Mutating a nanobody against an anti-sigma F factor antagonist

The target, the anti-sigma F factor antagonist from Sporomusaceae: MKISTHVRKEYLVIRAEGEFDVHAADEFKQTVDNALETCGARNLALSFKGVTFIDSSGVGAILSRYKRVQQLGGEVVVMNLQPQVARVLELSGLFRLLKVYQSEKQAFEGA

The starting nanobody, numbered sequentially along its chain: EVQLVESGGGLVQAGGSLRLSCVASGIHDEDLPMAWYRQPPGNERDWVATIFDDLTLNADSVKGRFTVSRDNAKNTLYLQMNSLEPEDTATYYCWDPGDQIWGQGTLVTVSS

Here is the predicted structure of the unmutated complex.
Amino acid sequence: MKISTHVRKEYLVIRAEGEFDVHAADEFKQTVDNALETCGARNLALSFKGVTFIDSSGVGAILSRYKRVQQLGGEVVVMNLQPQVARVLELSGLFRLLKVYQSEKQAFEGA
Amino acid sequence: EVQLVESGGGLVQAGGSLRLSCVASGIHDEDLPMAWYRQPPGNERDWVATIFDDLTLNADSVKGRFTVSRDNAKNTLYLQMNSLEPEDTATYYCWDPGDQIWGQGTLVTVSS
Repeated sequence: MKISTHVRKEYLVIRAEGEFDVHAADEFKQTVDNALETCGARNLALSFKGVTFIDSSGVGAILSRYKRVQQLGGEVVVMNLQPQVARVLELSGLFRLLKVYQSEKQAFEGA
Repeated sequence: EVQLVESGGGLVQAGGSLRLSCVASGIHDEDLPMAWYRQPPGNERDWVATIFDDLTLNADSVKGRFTVSRDNAKNTLYLQMNSLEPEDTATYYCWDPGDQIWGQGTLVTVSS
């Protein structure tokens, strides 16, 4: 899985592409942790336009970062979900914790 | 590999309670989410509850009546079901969402 980061407003934006599985979970968690320490943002935005697959390791990685961001007093949002990824997150109950947007424009211009 | 075995299902009167168990055989990582699903007769499987570490989530249809919990020392996931209603009749499955590992299911029948 390829991961890039940037900051927009008070959000650390993570853009990812590929498969979010056991092989990607630790890299994702470490990338988010390092970027949060460096950028000073408290909120996390997950832009998953290129993510084609997610399993329990990916769901767990999202949940573990959600818990960390909550401890910082921030929120986690997700955007650009492909239908098959959205279904896994929905069926795992994560939409009760995460706000879902179709794009970065929707997320940041509608705030 | 983890294998999941559900138990505790049976016939119960409306208003009653049951506790379902799911024993994971093999190594179980407490940092992975686990879930309960149910499949009513002739219908698709519906999400019931998810647990991740100390975080729990419930479907609206069971909120306040069902409680998911976990005993890591016994590698066991529980579903405490109270105030059961006939519409809770289903086969209940324990699920590891990442590896798409399902148990065999345990049948709960709630009579009116």

All structures and binding effects here are computed, not measured.

If the D96I variant were built, would it beat the starting design at binding the target?

Prediction: Most likely, yes. In the binder's CDR3, D96 forms a hydrogen bond with target S56, whereas isoleucine only grazes that serine. Binder P33 also loses its contact with target G60. These losses do not explain the gain, though removing an acid from this part of the interface may help. The variant becomes the template, the best design so far, on which new mutations are made.

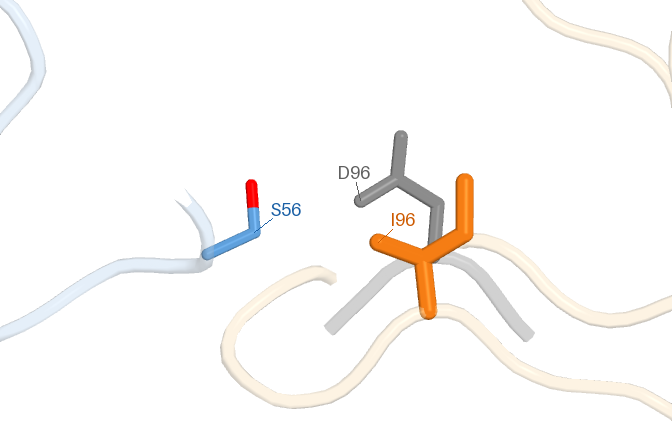
D96I beside target S56, with the old side chain in gray, the new one in orange and target residues in blue. Dashes in these pictures mark polar contacts in a single prediction; the description keeps to bonds found in a majority of the models.

Does F52G reduce binding to the target?

Prediction: Yes, it reduces it. F52, in CDR2, lies against G60, L63, S64 and K67 of a target helix, while glycine keeps only a faint contact with L63. Binder P33 and P97 pick up contacts elsewhere, including a backbone hydrogen bond from P97 to target S56, but these apparently cannot replace the ring's broad coverage. The template keeps F52.

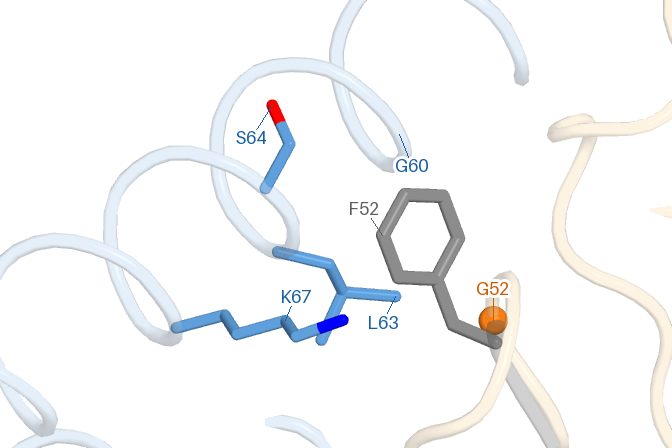
F52G with target G60, L63, S64 and K67.

Is binding to the target preserved in the L32H variant?

Prediction: Yes, essentially preserved. Leucine and histidine at this CDR1 position both rest against target S56, and the loss of the contact between binder W47 and target S92 carries no evident cost. Touching a small polar residue seems not to demand a hydrophobic partner. L32 stays.

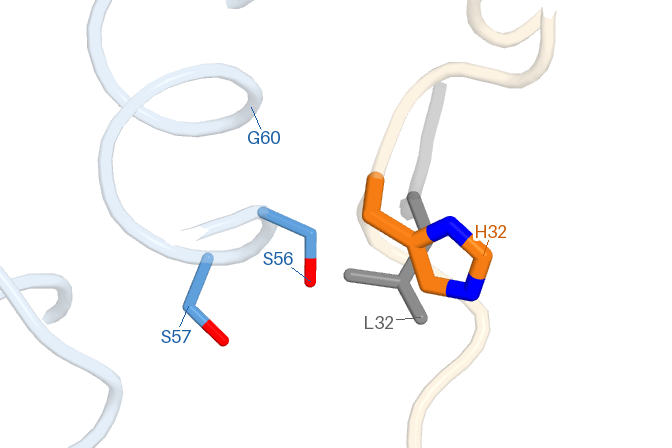
L32H with target S56, S57 and G60.

What is the impact of T50R on this binder's binding strength?

Prediction: Binding strength decreases sharply. T50, in CDR2, makes a hydrogen bond to the backbone of target S92. With arginine, the model finds no reliable placement for the binder, so there are no new contacts to interpret. A long, charged side chain probably cannot fit where the small threonine sits. The mutation is dropped.

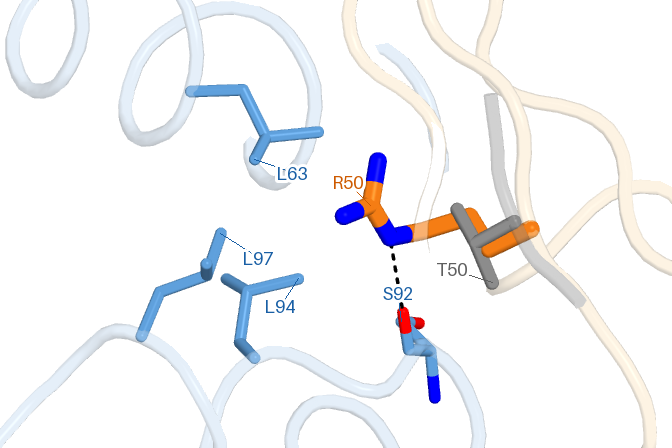
T50R with target L63, S92, L94 and L97.

Which tag fits the T50I variant: better, worse or tie?

Prediction: Worse. Isoleucine branches like threonine but has no hydroxyl, so the hydrogen bond to the target's S92 backbone gives way to glancing contacts with target L63, S92 and L94. Binder W47 also loses target S92, and binder D60 loses its salt bridge to target R96. The hydroxyl may help hold this whole region in place, and T50 is retained.

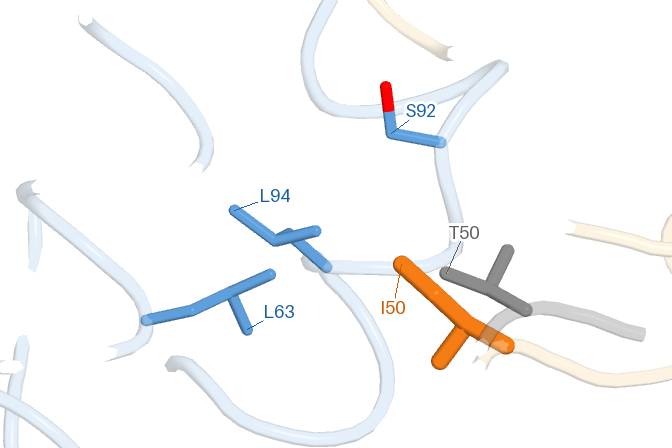
T50I with target L63, S92 and L94.

Would the L57F variant outdo the template at binding the target?

Prediction: Most likely, yes. The template's leucine, in CDR2, packs against target L97 alone. Phenylalanine keeps that contact and also reaches target L63, G93 and L94. It plausibly suits this leucine-rich patch by shielding nonpolar surface from water, although wider contact need not be the whole reason. The template now carries D96I/L57F.

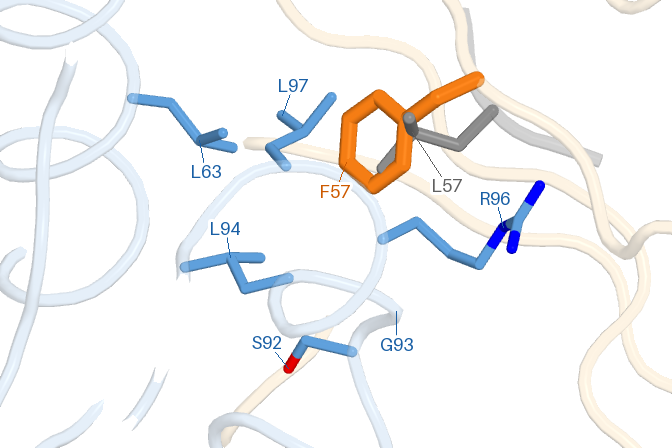
L57F with target L63, S92, G93, L94, R96 and L97.

Does P97L weaken binding to the target?

Prediction: Yes, it weakens it. The binder's P97, in CDR3, sits against target S92. Leucine keeps that contact and adds a hydrogen bond between its backbone and that of target S56, while binder P33 gains target G60. The contacts therefore do not account for the decline. Proline restricts the backbone, and the loop may depend on that stiffness. P97 stays.

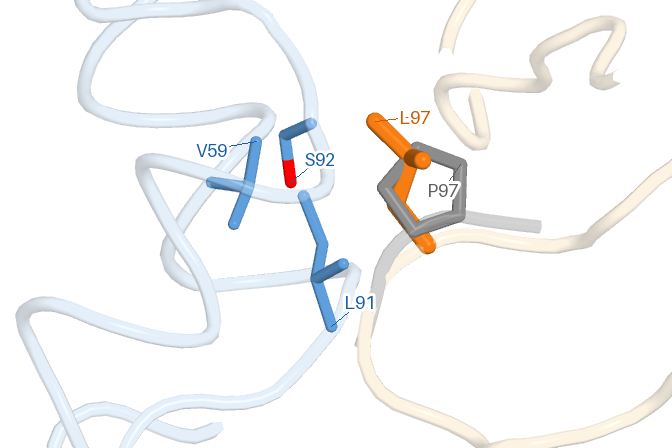
P97L with target V59, L91 and S92.

Does the G98D variant preserve binding to the target?

Prediction: No, it is greatly reduced. G98, in CDR3, lightly brushes target D55, S56, V88 and S92. Aspartate puts a negative charge close to target D55, and a new contact between binder P97 and target S56 does not make up for it. Repulsion is the likely cause, perhaps compounded by the loss of glycine's small size and flexibility. The template is unchanged.

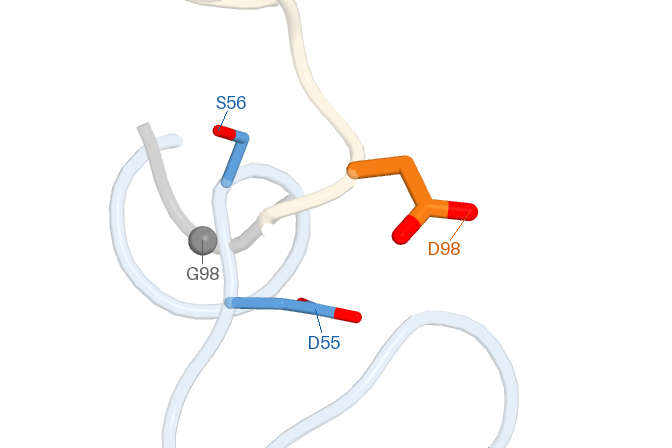
G98D with target D55 and S56, the old binder overlaid on the new pose.

How does I96L affect binding strength?

Prediction: Binding strength is essentially unaffected. Like isoleucine, leucine only skims target S56, and binder P33 regains its contact with target G60. With two differently shaped side chains faring alike, the earlier gain here may owe more to removing aspartate than to a precise fit. I96 remains in the template.

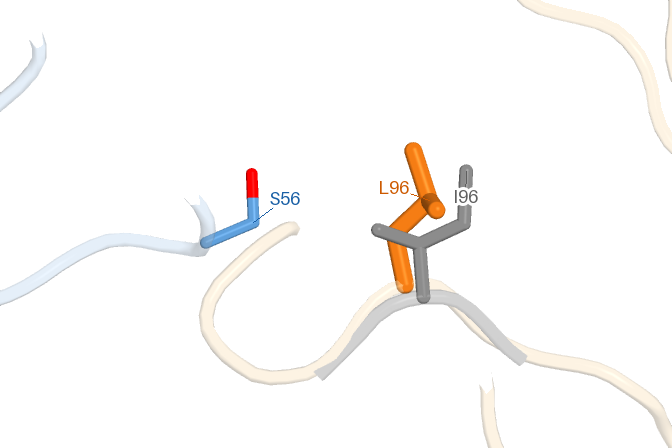
I96L beside target S56.

Is the P97N variant better, worse or a tie?

Prediction: Worse. Asparagine gives up proline's packing against target S92 and makes only a slight contact with target S56. Binder F57 gains a contact with target R96, which does not compensate. A polar replacement thus falls short as the hydrophobic one did, consistent with a role for proline's ring in shaping CDR3. The mutation is discarded.

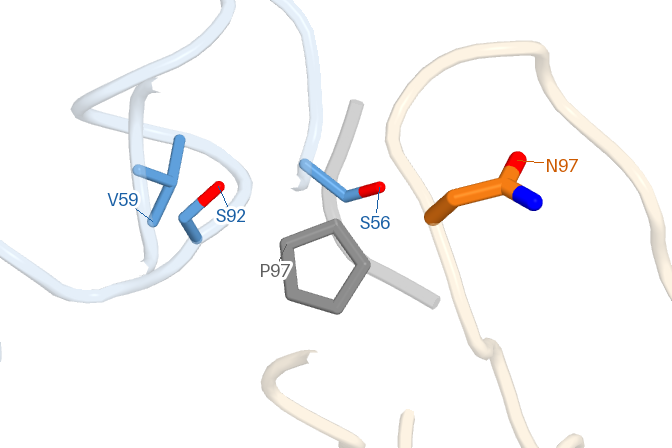
P97N with target S56, V59 and S92.

Assuming the F52T variant were built, would it bind the target better than the template does?

Prediction: Probably not; it would fall far short. Threonine holds on to target L63 but loses the ring's contacts with target G60, S64 and K67, although binder P33 now meets G60. As with glycine, a small residue seems unable to cover this helix face. The contacts do not show why the drop is steeper with threonine. F52 is kept.

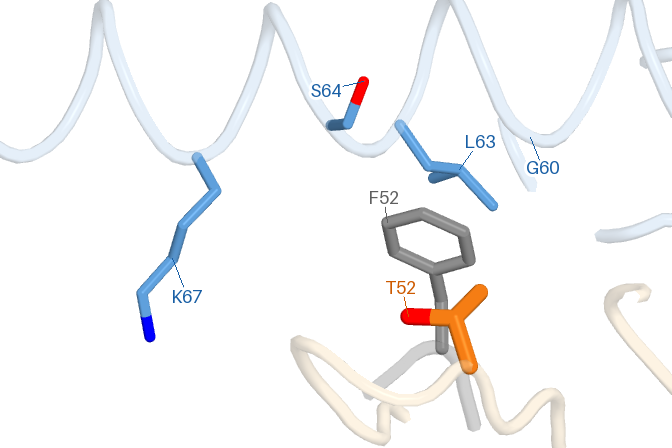
F52T with target G60, L63, S64 and K67.

Does D99S reduce binding to the target?

Prediction: No, it increases it. Neither aspartate nor serine at this CDR3 position has a persistent contact with the target, and binder Y37 loses its packing against target L91, so direct contacts do not explain the improvement. In the starting design, however, D99 lies near target D55, and a neutral serine may relieve repulsion that acts at a distance. The template becomes D96I/L57F/D99S.

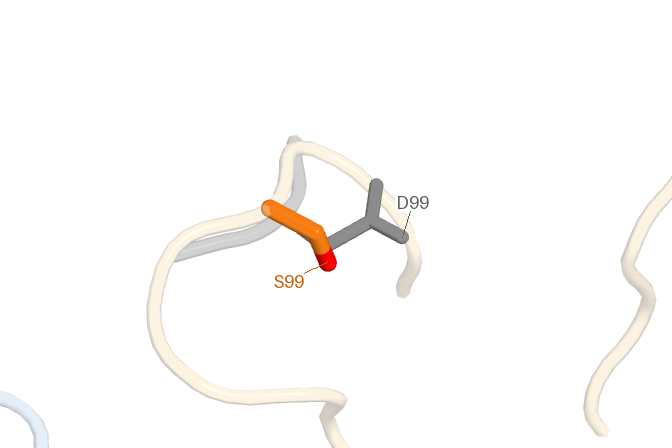
D99S, with no target residue close enough to be drawn.

Is binding to the target maintained in the F57N variant?

Prediction: No, it is reduced. Asparagine still touches target L97 but loses phenylalanine's contacts with target L63, G93 and L94, and binder W47 comes away from target S92. A polar amide is probably a poor partner for this cluster of leucines. F57 stays.

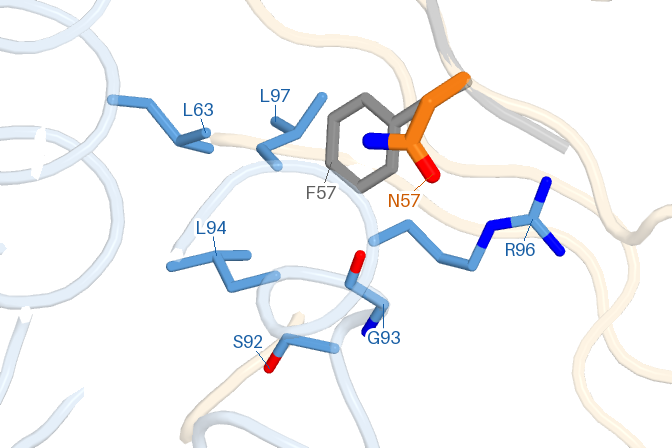
F57N with target L63, S92, G93, L94, R96 and L97.

What does T50Y do to binding strength?

Prediction: Binding strength decreases steeply. In place of threonine's hydrogen bond to the target's S92 backbone, there is no dependable model of the complex at all. Tyrosine has a hydroxyl too, but carries it at the far end of a bulky ring. Together with arginine and isoleucine, this suggests that the site needs both small size and a well-placed hydroxyl. The template keeps T50.

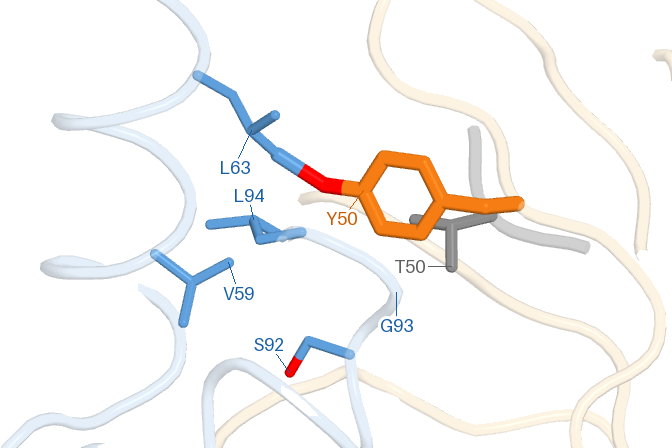
T50Y with target V59, L63, S92, G93 and L94.

Should the L32I variant be tagged better, worse or tie?

Prediction: Tie. Isoleucine rests against target S56 as leucine does, and binder P33 gains a contact with target L63 to no clear benefit. Three different side chains now make the same contact and fare alike, so this CDR1 position appears tolerant. The mutation is not carried forward.

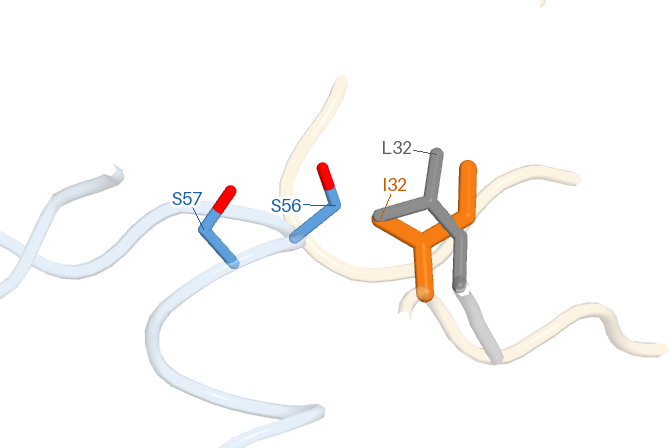
L32I with target S56 and S57.

If the P97S variant were made, would it beat the template at binding the target?

Prediction: Probably not; it would fall short. Serine trades proline's packing against target S92 for marginal contacts with target S56, V59 and S92. Elsewhere, binder P33, Y37 and F57 gain contacts with target G60, L91 and R96, respectively, while binder W47 loses target S92. Small, polar and hydrophobic replacements all do worse, which again points toward proline's backbone constraint. P97 is retained.

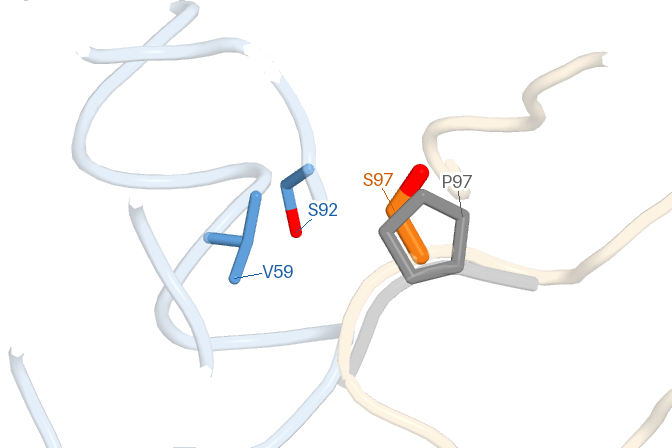
P97S with target V59 and S92.

Does F57V lower binding to the target?

Prediction: No, binding holds. Valine keeps target L97 and adds target R96, while giving up target L63, G93 and L94; binder W47 also loses target S92. Since valine matches phenylalanine and asparagine does not, nonpolar character seems to matter more than an aromatic ring. The contacts leave open why the original leucine trails phenylalanine when valine does not. The template stays as it is.

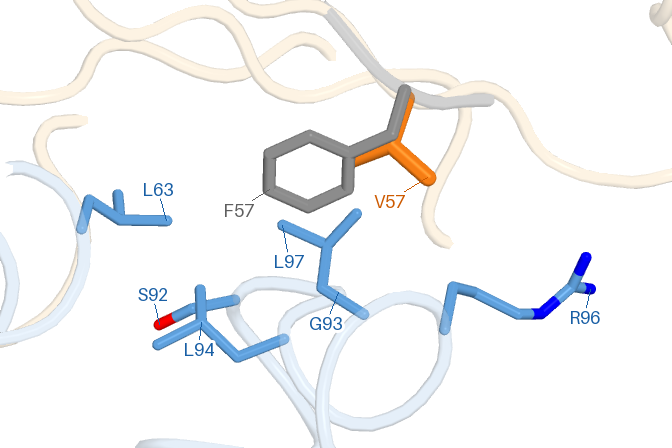
F57V with target L63, S92, G93, L94, R96 and L97.

The best design overall is D96I/L57F/D99S, predicted to bind far better than the starting nanobody, with a confidently modelled interface. Its sequence is: EVQLVESGGGLVQAGGSLRLSCVASGIHDEDLPMAWYRQPPGNERDWVATIFDDLTFNADSVKGRFTVSRDNAKNTLYLQMNSLEPEDTATYYCWIPGSQIWGQGTLVTVSS

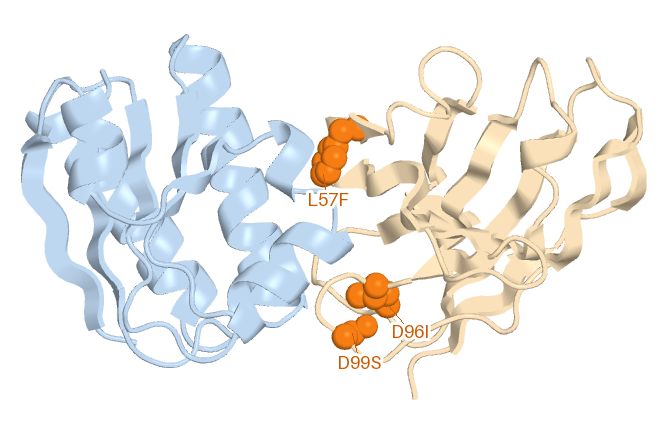
The final complex, with the target in pale blue, the binder in pale orange and the side chains of D96I/L57F/D99S as orange spheres.

For this target, the predictions favor an interface carried largely by CDR2. Binder position 52 calls for a broad side chain, such as phenylalanine, across target G60, L63, S64 and K67. Position 50 calls for a small threonine that hydrogen-bonds to the target's S92 backbone. Position 57 does best with phenylalanine or valine against target L97. In CDR3, the predictions favor proline at 97, glycine at 98 and neutral residues at 96 and 99, while position 32 in CDR1 accepts some variety.

The final model also has salt bridges from binder D53 and D54 to target K67 and from binder D60 to target R96. Binder Y37 hydrogen-bonds to the target's L91 backbone, and binder W47 lies against target S92, G93 and R96. None of these binder residues is mutated here, so their individual value is untested.

The predictions argue against bulk or loss of the hydroxyl at binder position 50, small residues at 52, a polar amide at 57, replacing the proline at 97, and acidic CDR3 residues near target D55.